A valine on an exposed strand marks this site on a MogA/MoaB family molybdenum cofactor biosynthesis protein, where the starting design, an 86-residue minibinder, pairs backbone to backbone with its target. All structures and outcomes here are computed, and none rests on a binding measurement.

Target sequence: MVSTRVAAGEATDHTGGPLVAALRSWGFDCDEPTVVPDIASSGQRSLGVALRTLVRSGVSVVVTTGGTGLTRDDVTPEVTAGLGGRVVPGIAEALRAAGMARGVPTAALSRGMACVVDDTLIVNLAGSRGAVADGVAVLADIVPHAVRQISRPVSAVLEA

Starting binder: DPDAGKTYSIFLEQLDDDEYLAILTQRDGGKKRYIMPVISKDEAAAMTPARARELFRMNDRGELPNPTPLIIARPAGAPDPFDDDN

In silico complex, binder last:
Amino acid sequence: MVSTRVAAGEATDHTGGPLVAALRSWGFDCDEPTVVPDIASSGQRSLGVALRTLVRSGVSVVVTTGGTGLTRDDVTPEVTAGLGGRVVPGIAEALRAAGMARGVPTAALSRGMACVVDDTLIVNLAGSRGAVADGVAVLADIVPHAVRQISRPVSAVLEA
Amino acid sequence: DPDAGKTYSIFLEQLDDDEYLAILTQRDGGKKRYIMPVISKDEAAAMTPARARELFRMNDRGELPNPTPLIIARPAGAPDPFDDDN
Repeated sequence: MVSTRVAAGEATDHTGGPLVAALRSWGFDCDEPTVVPDIASSGQRSLGVALRTLVRSGVSVVVTTGGTGLTRDDVTPEVTAGLGGRVVPGIAEALRAAGMARGVPTAALSRGMACVVDDTLIVNLAGSRGAVADGVAVLADIVPHAVRQISRPVSAVLEA
Repeated sequence: DPDAGKTYSIFLEQLDDDEYLAILTQRDGGKKRYIMPVISKDEAAAMTPARARELFRMNDRGELPNPTPLIIARPAGAPDPFDDDN
């Protein structure tokens, strides 16, 4: 497939493209993936500032990919939790379950979470292509419903 | 003078006397964005379209530290809060 793009430093195209396409198909306006550098000493603060800024701007959904494993630099769940939102534990449970059902028991090691901060749903995905595919499949019926509950209905077809 | 039809713009927001948020946008039929670490006033003043182009090229070459992609969705037709007109 296109795993060679990941090796050339194009990781956002490898995992981000399918998510952008999915969100657009669910009726959202969705740009190409946004990049936040993961600098070990400053990356946690930079991601936190980025996420707070996005919430403040009123976006409906932010999906992160990667940073959910067990290494010292895997801090995305902690940065997300630090925003102080309302945790939606069933989303992360469904994502891990999908990976395990597909025959990947190590999906259980993802520390990803999901939460609602003000009017924004934030969902962490693991960074593999399989985890992103699971995200697309699992979130297809969840995300539009969640956004409607948060009071920001989706009208992409009607607003074209 | 954009490279191969690409243009670059910078959204700056002052967070404090010495701290800025910079969001860099590359346009090439779509929008790609790079949210900088919190930067100083002097660094913000040095953030030009040419610098943004360099950073995007470094990212394409895998030279930026382990970037975290964010996929950001708005309701269809909603204003983009980080467009150039801010």

The binder's third strand runs along target E32 to V35, while its fifth lies between target segments T34 to V36 and S60 to V63. Each trial mutates the best binder so far, called the incumbent.

Trial 1 changes I to E at position 35 and L to Y at position 70, which on this prediction would make binding far weaker. The model cannot place the binder reliably. Both original strand residues contact target V36, so a charge and a bulky ring may be poorly accommodated in this nonpolar patch.

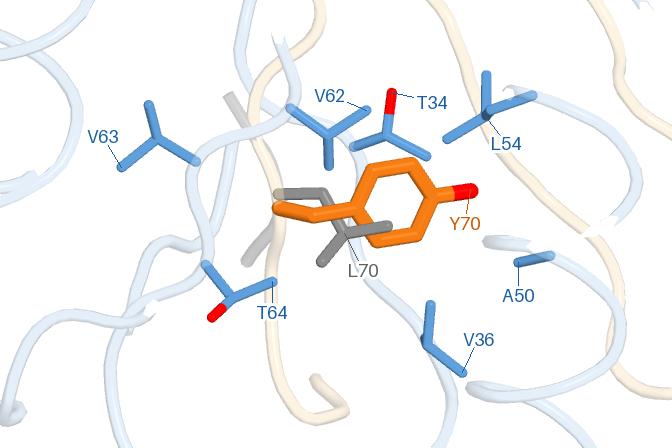
L to Y at position 70 near target T34, V36 and T64, with the old side chain gray, the new one orange and target residues blue. These views use one predicted model apiece and draw its polar contacts as dashes; the description keeps to bonds found in a majority of the models.

Trial 2 changes K to Y at position 31 and P to W at position 67, and predicted binding is on par with the incumbent's. Binder Y31 keeps the lysine's contacts. The loop tryptophan extends beyond target V35 to V36 and P37, but nearby binder P65 loses its backbone hydrogen bond to target D38, possibly offsetting the gain.

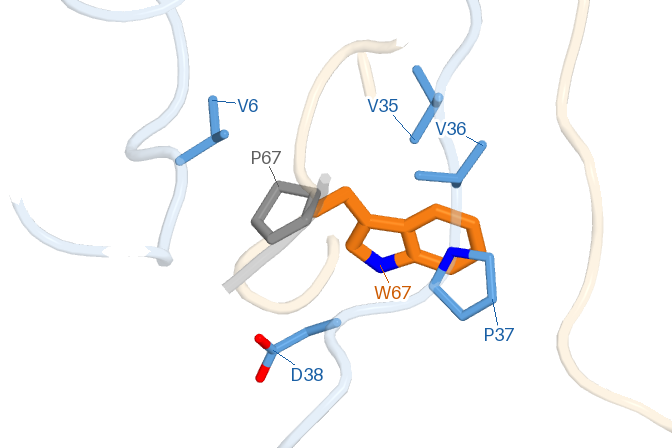
P to W at position 67 beside target V35, V36 and P37.

Trial 3 changes L to H at position 21 and I to V at position 72, with weakened binding as the predicted consequence. The histidine hydrogen-bonds to target T53 but gives up V49, and the shorter valine keeps target L54 and V59 but misses T34. Reduced nonpolar packing by these strand residues is a plausible cause.

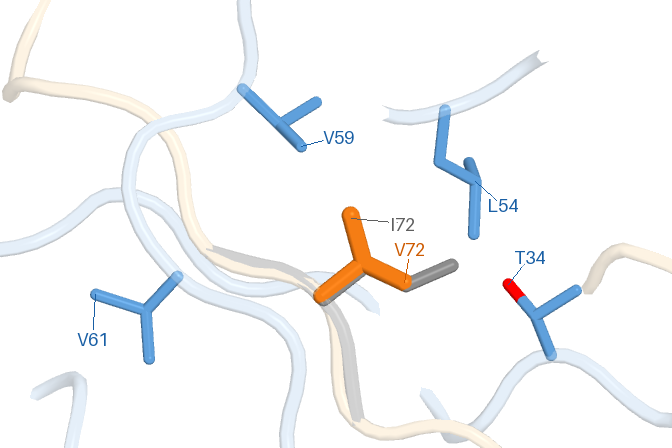
I to V at position 72 among target T34, L54 and V59.

Trial 4 changes D to Y at position 60 and P to A at position 75, and modelled affinity is lost as a result. Loop position 75 remains peripheral. On the second helix, the aspartate only grazes target E10, whereas the tyrosine reaches target A8 and V35 to P37. The binder shifts and loses backbone bonds to target E32 and D38, which may outweigh the added contact.

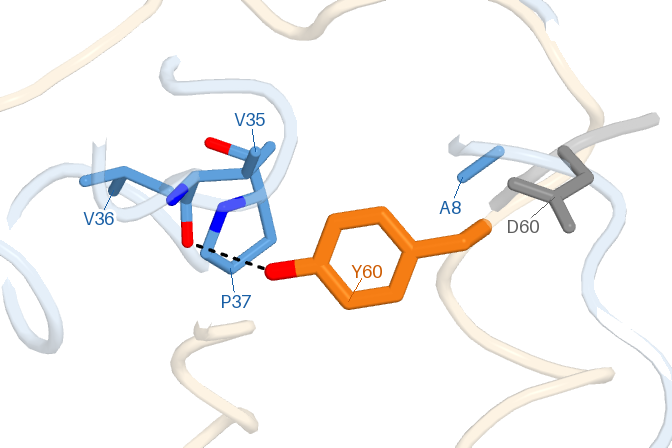
D to Y at position 60 near target A8, V35 and P37, with the old binder laid onto the new pose.

Trial 5 changes I to Q at position 35 and A to S at position 73, which is predicted to leave a far poorer binder than the incumbent. No dependable binding arrangement emerges. Binder A73 originally sits against target L23, F28 and V61, so both mutations bring polar groups into largely hydrophobic surroundings, where they may lack hydrogen-bond partners.

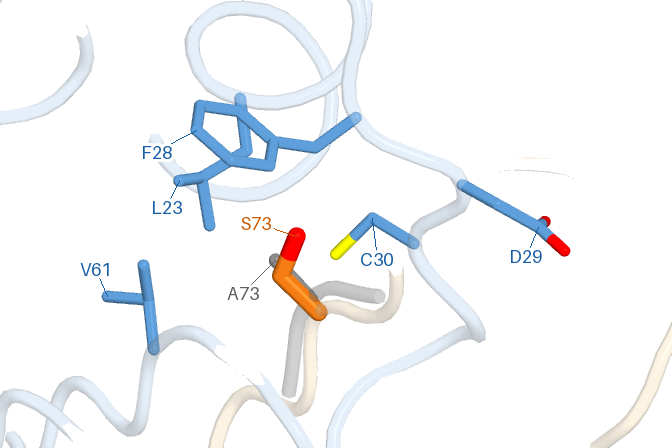
A to S at position 73 near target L23, F28 and V61.

Trial 6 changes E to W at position 13 and I to W at position 35, and on this prediction binding would be much weaker. On the first strand, binder W13 still touches target R56 but cannot form the glutamate's salt bridge. Binder W35 leaves target T34, V36 and A50 for V35 and P37 and loses its backbone bond, suggesting that hydrophobicity alone does not ensure a fit.

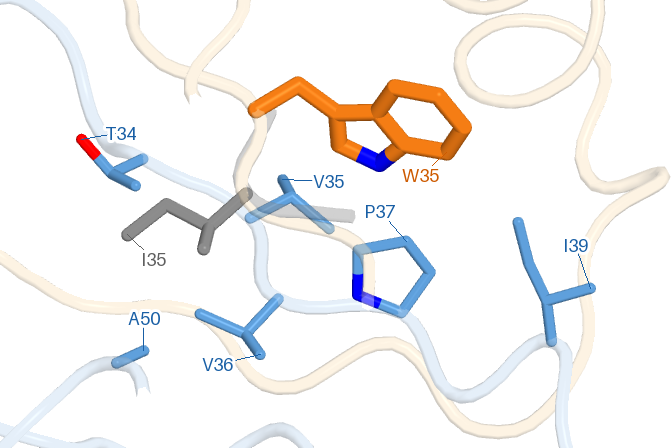
I to W at position 35 near target T34, V35, P37 and A50.

Trial 7 changes K to G at position 31 and I to F at position 71, and predicted binding is better than the incumbent's. The phenylalanine gives up target L23, keeps G16, L19, V20 and P33, and adds side-chain contact with V63 and T65. The glycine makes no lasting contact, but binder K32 takes over at target D31 and E32, and binder D16 gains a salt bridge to target R45. Fuller packing or the rearranged strand could be responsible, and this design becomes the incumbent.

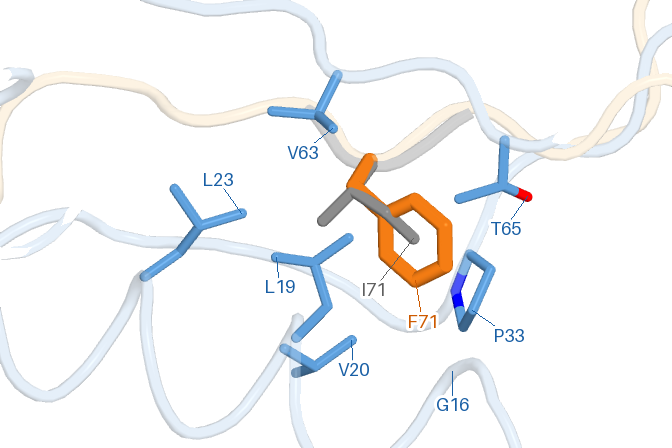
I to F at position 71 among target L19, V20, P33, V63 and T65.

Trial 8 changes E to F at position 43 and N to H at position 59, and the computed consequence is greatly weakened binding. Helix position 43 has no persistent contact before or after, and helix position 59 stays against target V35. These local contacts do not explain the result, although the binder shifts and loses its links to target D31 and E32 and the R45 salt bridge.

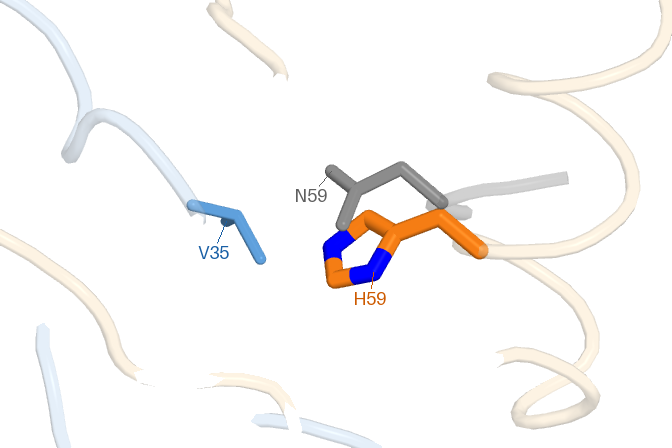
N to H at position 59 beside target V35.

Trial 9 changes V to I at position 38 and F to L at position 82, and much of the predicted affinity is lost. On the short fourth strand, the isoleucine touches target R45 but forfeits V49 and a backbone hydrogen bond to S46. The leucine in the terminal loop retains target L54 but not T53. Both changes appear to loosen the fit against this helix.

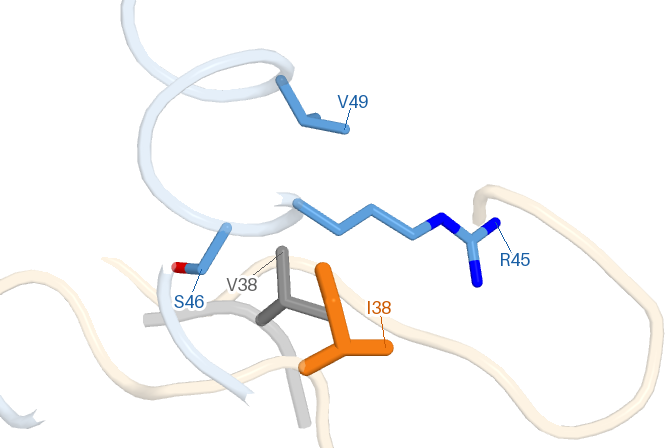
V to I at position 38 beside target R45, S46 and V49.

Trial 10 changes L to M at position 21 and P to V at position 67, which is predicted to leave a much poorer binder. The methionine keeps target T53 but, like the earlier histidine, loses V49. The valine rests against target V35 and P37, which the proline only brushes. The binder shifts, perhaps reflecting the lost helix contact or a loop freed from proline's constraint.

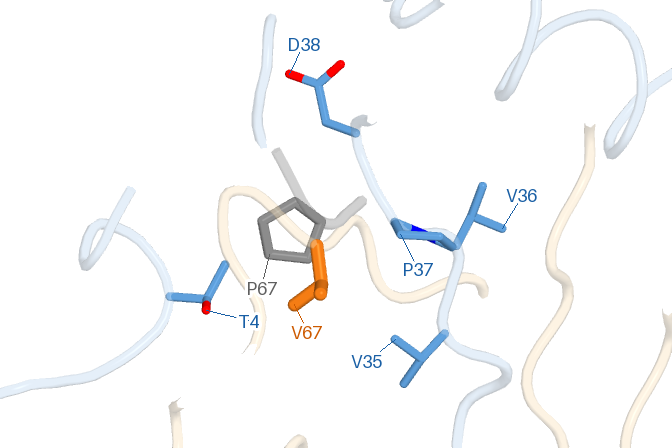
P to V at position 67 near target V35, V36 and P37.

Trial 11 changes T to R at position 68 and F to H at position 71, which on this prediction would make binding about the same. The arginine retains the threonine's contacts with target V36 and L47 and adds a salt bridge to D38. The more polar histidine keeps its backbone bond to target V63, but its packing shrinks to L19 and P33. These effects may cancel, and the incumbent stands.

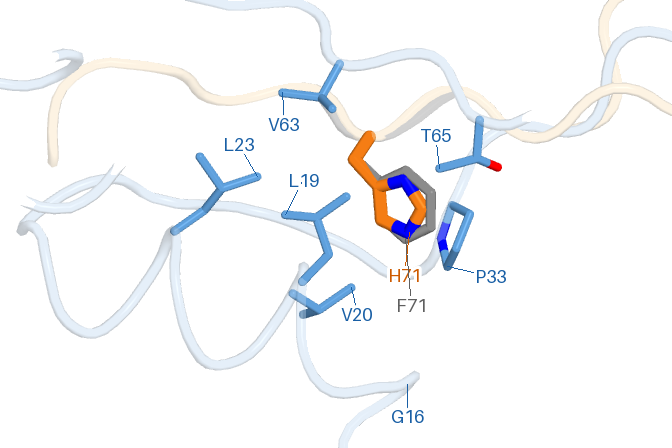
F to H at position 71 among target L19, V20, P33 and V63.

Trial 12 changes E to K at position 63 and I to M at position 72, and predicted binding is far worse than the incumbent's. The complex cannot be modelled with confidence. Binder E63 is a loop residue without regular target contact, whereas binder I72 fits among target T34, L54 and V59. A flexible methionine may fill that space poorly, though the charge reversal could also matter.

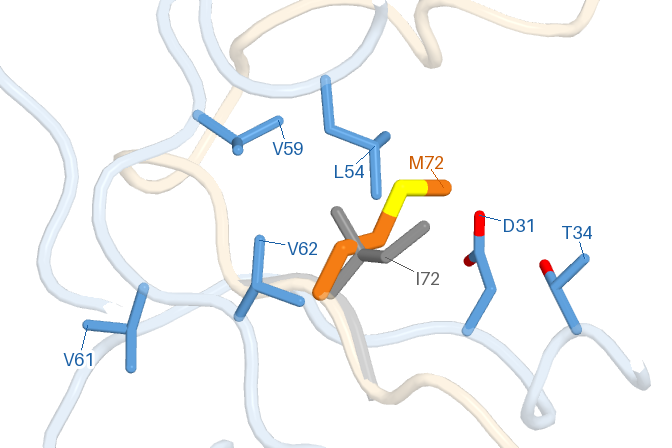
I to M at position 72 among target T34, L54 and V59.

Trial 13 changes L to Q at position 15 and Y to R at position 34, with strengthened binding as the predicted consequence. Both strand positions keep their partners: target V49 for the glutamine, and target T34 and the V35 backbone for the arginine. Binder E13 gains a hydrogen bond to target T53, while the R45 salt bridge disappears. The contacts offer no clear explanation, although added positive charge may suit nearby target D31 and E32. This design becomes the incumbent.

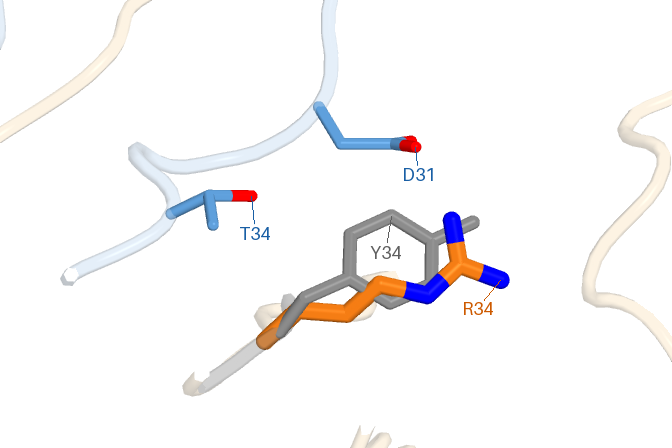
Y to R at position 34 near target D31 and T34.

Trial 14 changes E to F at position 13 and T to D at position 68, and expected affinity falls sharply as a result. The binder's placement becomes uncertain. Phenylalanine cannot reproduce the glutamate's polar bonds to target T53 and R56. The aspartate replaces a threonine that touches target L47, and it may be repelled by target D38, which pairs with arginine in trial 11.

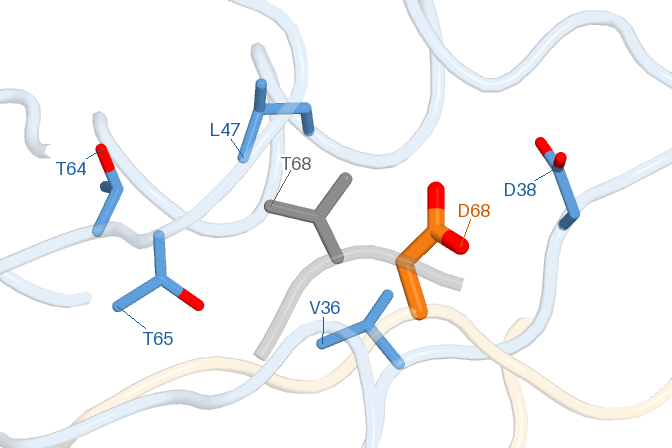
T to D at position 68 near target V36, D38 and L47.

Trial 15 changes P to M at position 37 and P to D at position 81, which is predicted to leave the binder essentially as good as the incumbent. The methionine preserves contact with target P37 and I39, and the aspartate with target S57, suggesting some tolerance in these loops. The incumbent is retained.

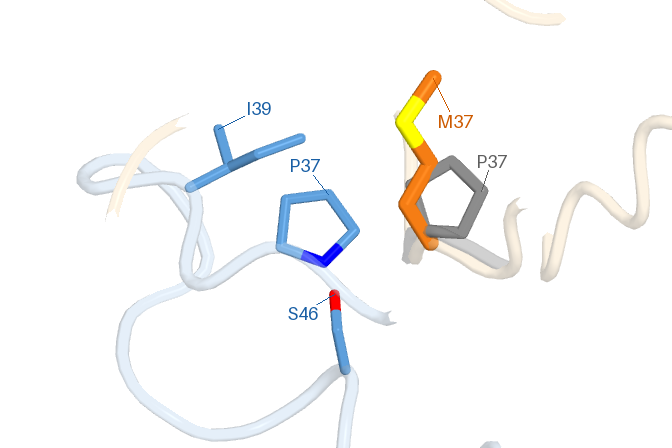
P to M at position 37 beside target P37 and I39.

The best design comes from trial 13 and is predicted to bind far better than the start, with a confidently modelled interface. It carries L to Q at position 15, K to G at position 31, Y to R at position 34 and I to F at position 71.

Final binder: DPDAGKTYSIFLEQQDDDEYLAILTQRDGGGKRRIMPVISKDEAAAMTPARARELFRMNDRGELPNPTPLFIARPAGAPDPFDDDN

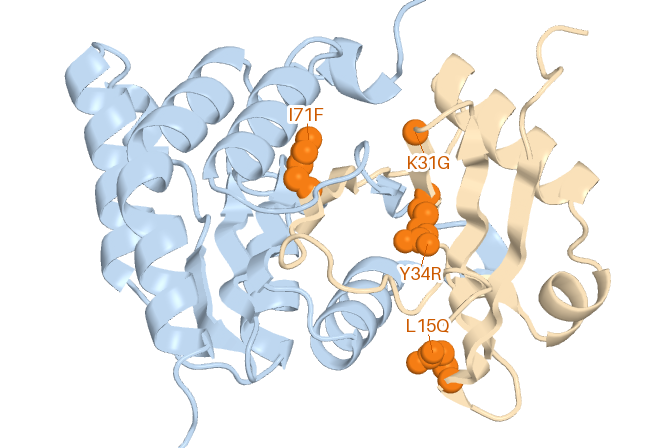
The final complex, with the target pale blue, the binder pale orange and side chains that differ from the start as orange spheres.

Because mutations come in pairs, preferences at single positions remain inferences. The predictions favor backbone pairing through binder positions 32, 34 and 68 to 73, supported by closely fitting nonpolar side chains. These are L70 against target V36 and L51, F71 against target L19 and V20, I72 against target L54 and V59, and a small A73 against target F28. Histidine at position 71 is tolerated alongside arginine at 68. Binder L21, M36, V38 and F82 cover the target helix from S46 to S57.

Around this core, the predictions favor glutamate at binder position 13 facing target R56, and glutamine at 15 together with arginine at 34. They disfavor aromatic residues at 13, an acid at 68 near target D38, and polar groups or altered shapes at 21, 70, 72 and 73. Binder I35 is best retained, since every tested replacement, whether charged, polar or bulky, accompanies a large predicted loss.